Q: The target, a YdhR family protein from Gammaproteobacteria, has this sequence: MMELHSEWVEIMHIQVVTFSSDISRDDYEAMVLEGAPVWAAVPSLIIKHFVYNFEEHKFGGIYLWEDEESMQEYCKSDLFKSVIEHPAFSDHKSQIFEVHELGRIMQENK

The starting design, a 67-residue minibinder, has this one: QSEEERVDEMEKRFERSLDEMEERAARLAAAGKEASARRLAELARAYRSFLGFMFNLSRAYLEKKQQ

Folding the sequences together gives this model.
């Protein structure tokens, strides 16, 4: 009798969202400051980097999720929709990557 | 439909969604699931605060656009 060894590992996902805007630096920074604690409460979000390039008028977020389902629920949420439907932002793009567990590196400061 | 009306409609949609989250938290509390109820209520409060900020920002943005 063959014994089944199933290794169903939750695969971490990186979500890269970018969009364009002519928002001022002050307004964008206020949005980041107001939003950071809110995103900190999102279930199963390990980290979000608020990213920007003012010279190219490009902004976004880089998200690391514990699992695909939590990321998909976030994409349906009003929190996410409040950004992608905002009149100041356009040209939204989203890219999803699975994170290979074997290649993850974290350096510790000593 | 004007951009202002679209923002108003989006705000009402989000307010209904937040009310539903708070109702779900109340049901969890009534079922004795206090930790889950507290986490959901805290999330709803955080969402409501940010969404309020975003709607103020959208209105300010649209006012500048009209100039």

Where do they meet?

A: The binder's second helix lies across a largely nonpolar target patch that includes Met31, Val38, Trp39 and Leu79, and reaches the loop carrying His86 and Pro87. Its first helix meets the target from Asp78 onward. Acidic target residues border the site. All structures and binding outcomes here are computed, not measured. Each step swaps binder residues in the template, the top-ranked design at that point, and is compared with it.

Q: The first swap is Phe50→Leu. The ring rests against target Met31, Glu34, Gly35, Val38, Trp39 and Leu79. What happens?

A: The predicted loss is large, and the binder gets no reliable placement. Leucine is probably too small to fill this hollow as an aromatic ring does.

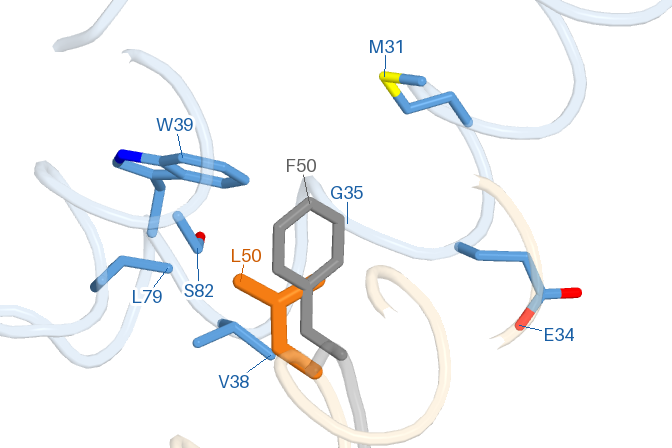
Phe50→Leu near target Val38, Trp39 and Leu79, with the old side chain gray, the new one orange and target residues blue. The close-ups each come from a single predicted structure, whose polar contacts are dashed; the text follows the consensus of the predictions, so the two can differ.

Q: What about Phe53→Pro with Met54→Asn? Phe53 covers target Ala30, Met31 and Glu34. Met54 touches Met31, Val83 and His86, with a backbone hydrogen bond to the histidine.

A: The pair ranks far worse, again leaving the binding mode uncertain. Proline tends to break helices and asparagine is polar, so either could be responsible.

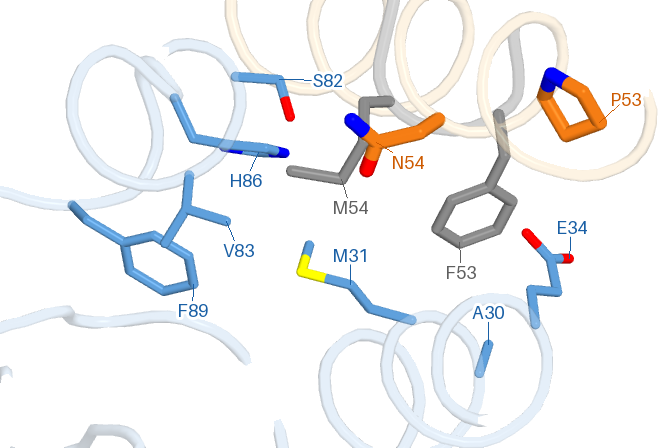
Phe53→Pro and Met54→Asn beside target Met31, Val83 and His86.

Q: Next come Met10→Arg and Ala46→Ser, where the old residues touch target Glu85 and Val38, respectively.

A: Together they are predicted to be neutral. Arg10 lies against Glu85 without forming a salt bridge, and Ser46 only grazes Val38. Both positions seem tolerant, and the template stays.

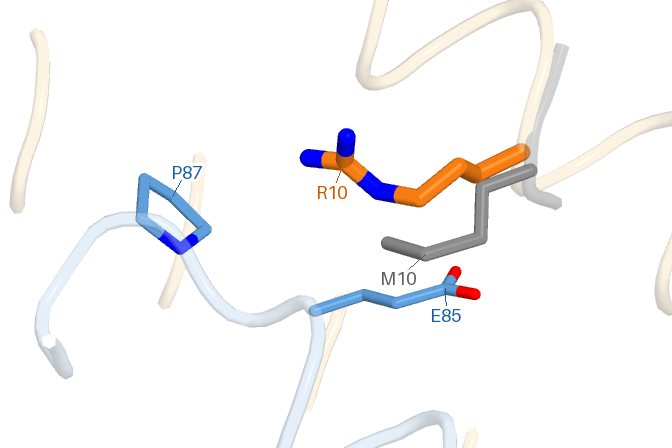
Met10→Arg near target Glu85 and Pro87.

Q: Tyr61 hydrogen-bonds to target Asp22 and leans on Pro87 and Ala88. How does Tyr61→Met fare?

A: It is expected to hurt. Methionine retains only Ala88, while binder Ser58 lets go of target His86 and binder Leu62 leaves Pro87. The ring and its hydroxyl probably steady this end of the helix.

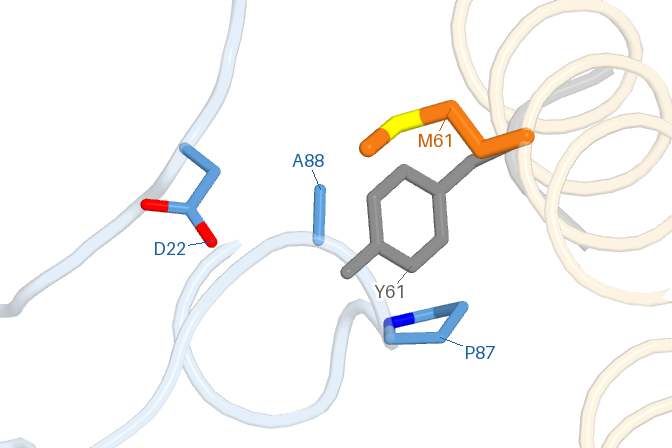
Tyr61→Met among target Asp22, Pro87 and Ala88.

Q: And Ala60→Arg? The alanine makes no lasting contact with the target.

A: This is predicted to boost binding greatly, and it becomes the template. Arg60 forms a salt bridge with target Asp27, and binder Phe53 now touches that aspartate too. A long, positive side chain apparently reaches a charge that alanine cannot, outweighing a few contacts lost elsewhere.

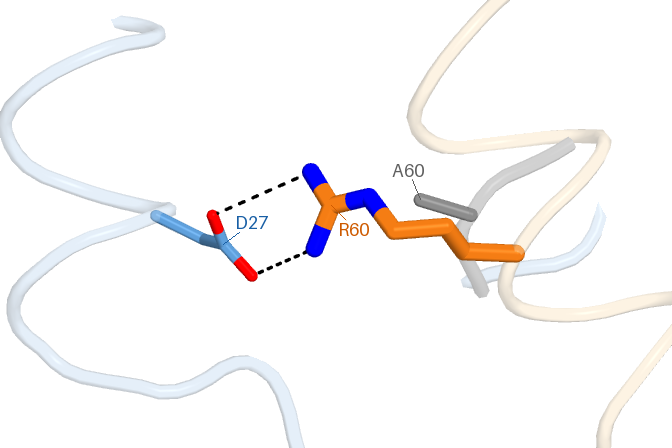
Ala60→Arg opposite target Asp27.

Q: Now Phe14→Met is combined with Phe50→Leu. Phe14 lies against target Asp78 and Ser82, and Phe50 sits in its hollow.

A: The combination ranks worse. Met14 keeps both partners, but Leu50 falls short of target Leu79, and binder Tyr61 loses its hydrogen bond to Asp22. The first step makes leucine the likelier cause, though Met14 is not tested alone.

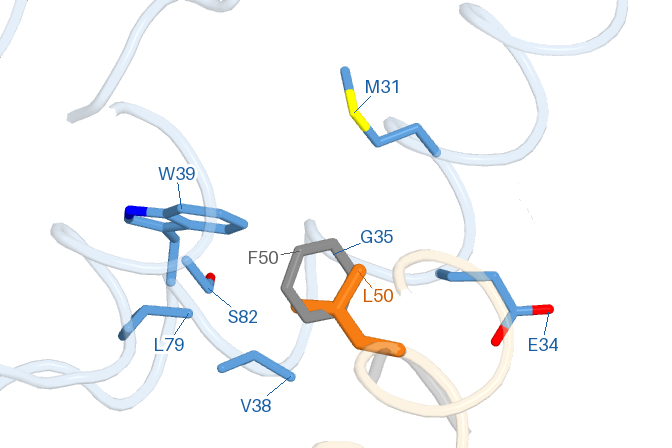
Phe50→Leu with target Val38, Trp39 and Leu79.

Q: What of Phe50→Tyr, where the ring currently meets target Glu34, Gly35, Val38, Trp39 and Leu79?

A: It is predicted to be strongly deleterious. Tyrosine keeps all those neighbours, while peripheral contacts shift, so the contacts give no clear explanation. One possibility is that its hydroxyl, lacking a target partner in this model, is costly to bury.

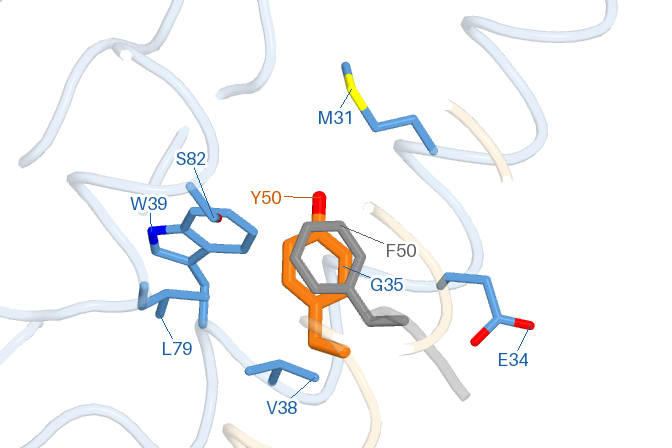
Phe50→Tyr amid target Gly35, Trp39, Leu79 and Ser82.

Q: Leu57 sits against target Asp27 and His86. What does Leu57→Ser do?

A: The ranking is essentially unchanged, and leucine stays. Serine gives up the nonpolar contacts but hydrogen-bonds to His86, perhaps an even trade between two polar target residues.

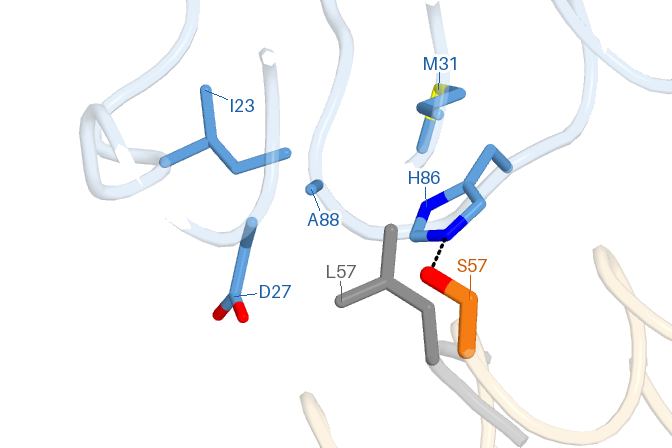
Leu57→Ser near target Asp27 and His86.

Q: Consider Met54→Ala with Ser58→Tyr. Met54 touches target Met31, Val83 and His86, while Ser58 hydrogen-bonds to His86 and touches Pro87.

A: A large predicted loss follows. Ala54 keeps only the backbone hydrogen bond to His86. Tyr58 spreads over His86, Pro87 and Ala88 but loses serine's hydrogen bonds. A vacated space at 54, crowding at 58, or both could account for it.

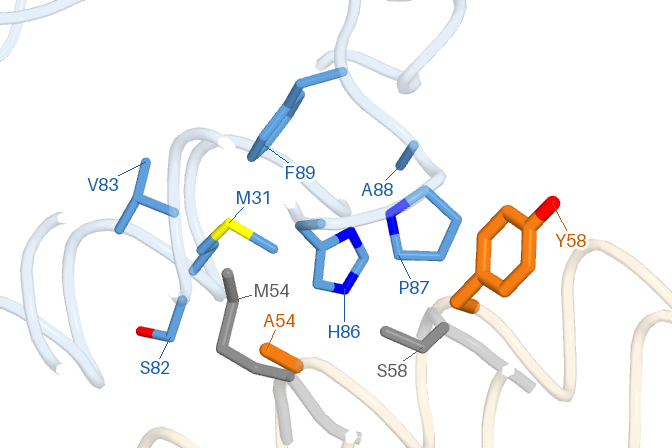
Met54→Ala and Ser58→Tyr near target Met31, Val83, His86 and Pro87.

Q: Ser49 hydrogen-bonds to target Glu34. How about Ser49→Arg?

A: That swap is expected to help, and it joins Arg60 in the template. Arginine lies along Glu34 and forms a salt bridge with it, probably offering both more contact surface and a matching charge.

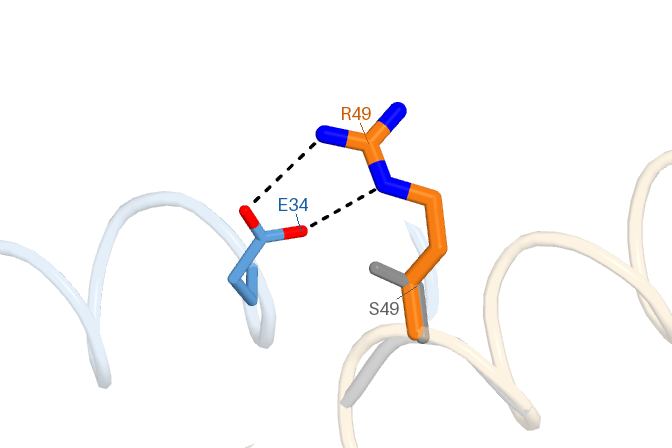
Ser49→Arg beside target Glu34.

Q: What does Leu51→Tyr bring, given that leucine only brushes target Ser82?

A: It is predicted to be neutral and is not kept. Tyrosine makes fuller contact with Ser82, but binder Met10 loses target Lys81. Extra bulk here seems to add little overall.

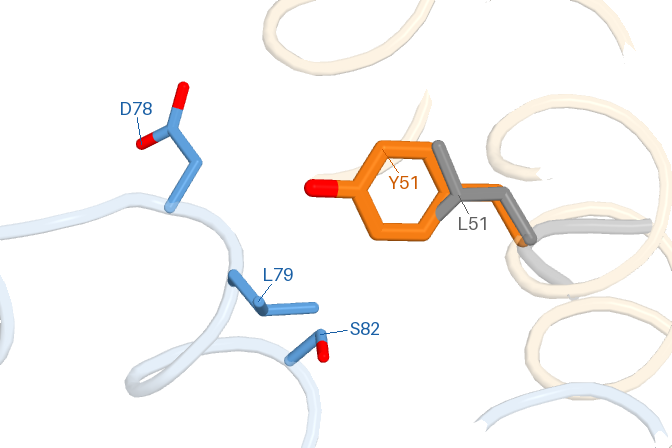
Leu51→Tyr near target Asp78, Leu79 and Ser82.

Q: Then there is Ser58→His, replacing the serine that hydrogen-bonds to target His86 and touches Pro87.

A: This one is predicted to diminish binding. Histidine touches both residues and retains the backbone hydrogen bond, but the side-chain one disappears. The binder's first helix also loses contact with target Lys81 and Ser82, suggesting that a larger residue nudges the binder out of position.

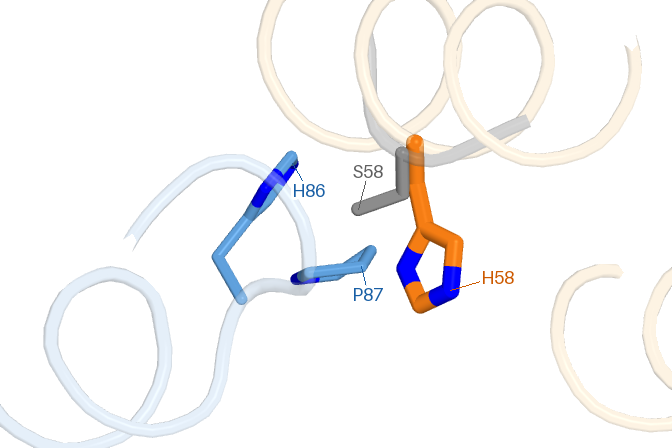
Ser58→His against target His86 and Pro87.

Q: How does Leu57→Met do with Ser58→Thr? Leu57 meets target Asp27 and His86, and Ser58 meets His86 and Pro87.

A: The design ranks much worse. Met57 additionally reaches target Ile23. Thr58 still hydrogen-bonds to His86, but the backbone bond is gone, as is binder Tyr61's bond to Asp22. Threonine's branch may fit poorly so near the loop, although methionine could share the blame.

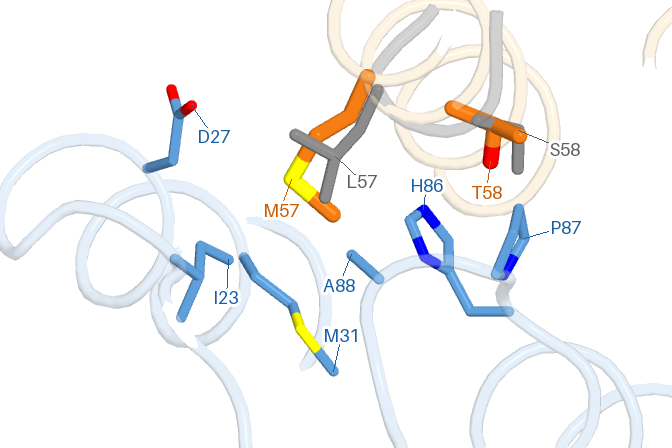
Leu57→Met and Ser58→Thr near target Ile23, Asp27, His86 and Pro87.

Q: Take Tyr61→Arg with Lys65→Met. Tyr61 now hydrogen-bonds to target Asp22 and the Ile23 backbone, and rests on Pro87 and Ala88. Lys65 just skims Pro87.

A: These are expected to hurt badly. Arg61 gains a salt bridge with Asp22 and keeps Ala88, but loses Ile23 and Pro87. Met65 has no persistent partner. The swaps are not separated, but as with Tyr61→Met, the missing ring is a plausible cause, and a charge pair does not appear to replace it.

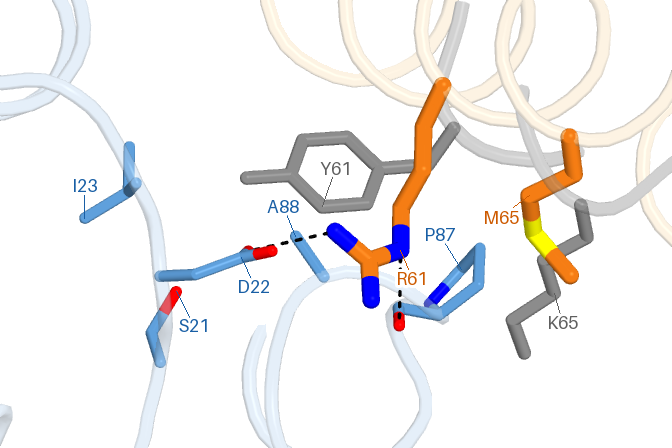
Tyr61→Arg and Lys65→Met near target Asp22, Ile23, Pro87 and Ala88.

Q: What happens with Phe14→Trp, where the phenyl ring touches target Asp78 and Ser82?

A: Neither a gain nor a loss is predicted, so Phe14 remains. Tryptophan keeps Asp78 and exchanges Ser82 for Leu79. There appears to be room for either ring.

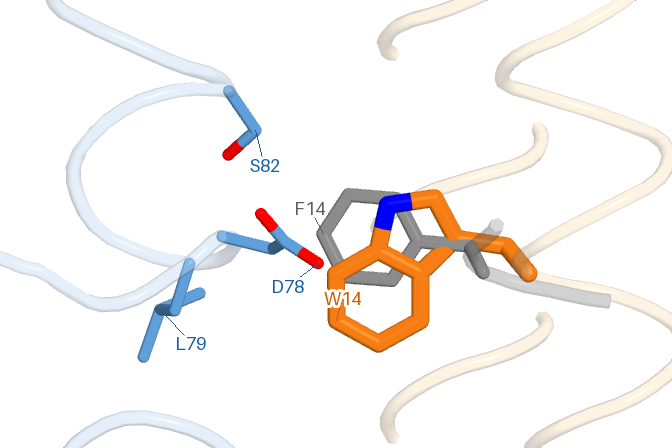
Phe14→Trp alongside target Asp78, Leu79 and Ser82.

Q: And Phe50→Tyr with Leu62→Met? Phe50 still occupies the hollow by target Val38, Trp39 and Leu79, and Leu62 touches Pro87.

A: The pair is predicted to be beneficial and becomes the template. Tyr50 keeps the ring's contacts and now hydrogen-bonds to target Ser82. Met62 stays on Pro87, which binder Glu3 also reaches. A satisfied hydroxyl could explain the contrast with the earlier tyrosine swap. However, that design had neither Arg49 nor Met62, so neither of these two swaps can take the credit alone.

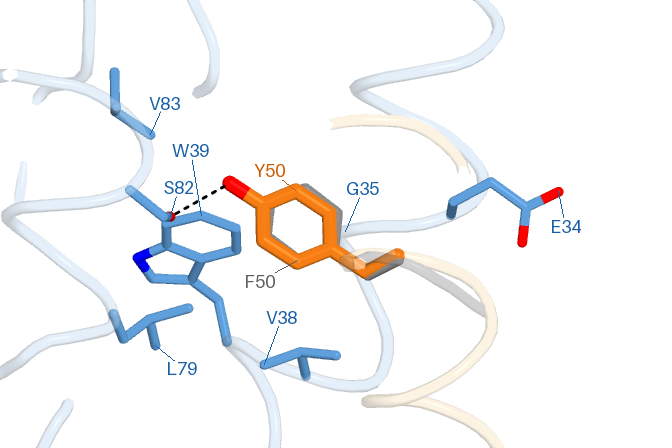
Phe50→Tyr with target Val38, Trp39, Leu79 and Ser82.

Q: Which design ranks best overall?

A: That one, carrying Ser49→Arg, Phe50→Tyr, Ala60→Arg and Leu62→Met. It ranks far better than the start, and its interface is predicted with confidence. Its sequence is: QSEEERVDEMEKRFERSLDEMEERAARLAAAGKEASARRLAELARAYRRYLGFMFNLSRRYMEKKQQ

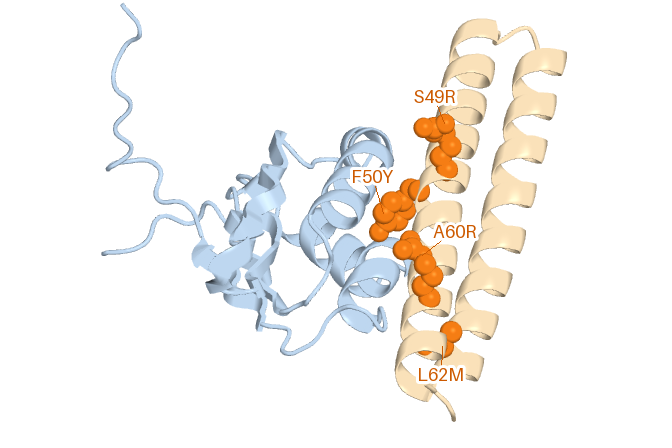
The whole final complex, with the target pale blue, the binder pale orange and side chains that differ from the start as orange spheres.

Q: So what does this target want from a binder?

A: The predictions favor an aromatic ring at binder position 50, in the hollow by target Val38, Trp39 and Leu79. Phenylalanine works there, while tyrosine is favored only in the design where its hydroxyl finds Ser82. They also favor arginines at 60 and 49, paired with target Asp27 and Glu34, a small serine at 58 against His86, and tyrosine at 61 spanning Asp22 and Pro87.

Binder Phe53 and Met54, covering target Met31, look worth keeping, though they are only changed alongside other swaps. Positions 10, 14, 46, 51 and 57 allow some variation. The predictions argue against shrinking the central nonpolar side chains, putting proline in the contact helix, enlarging residue 58, burying an unpaired hydroxyl, or giving up the ring at 61, even for a salt bridge.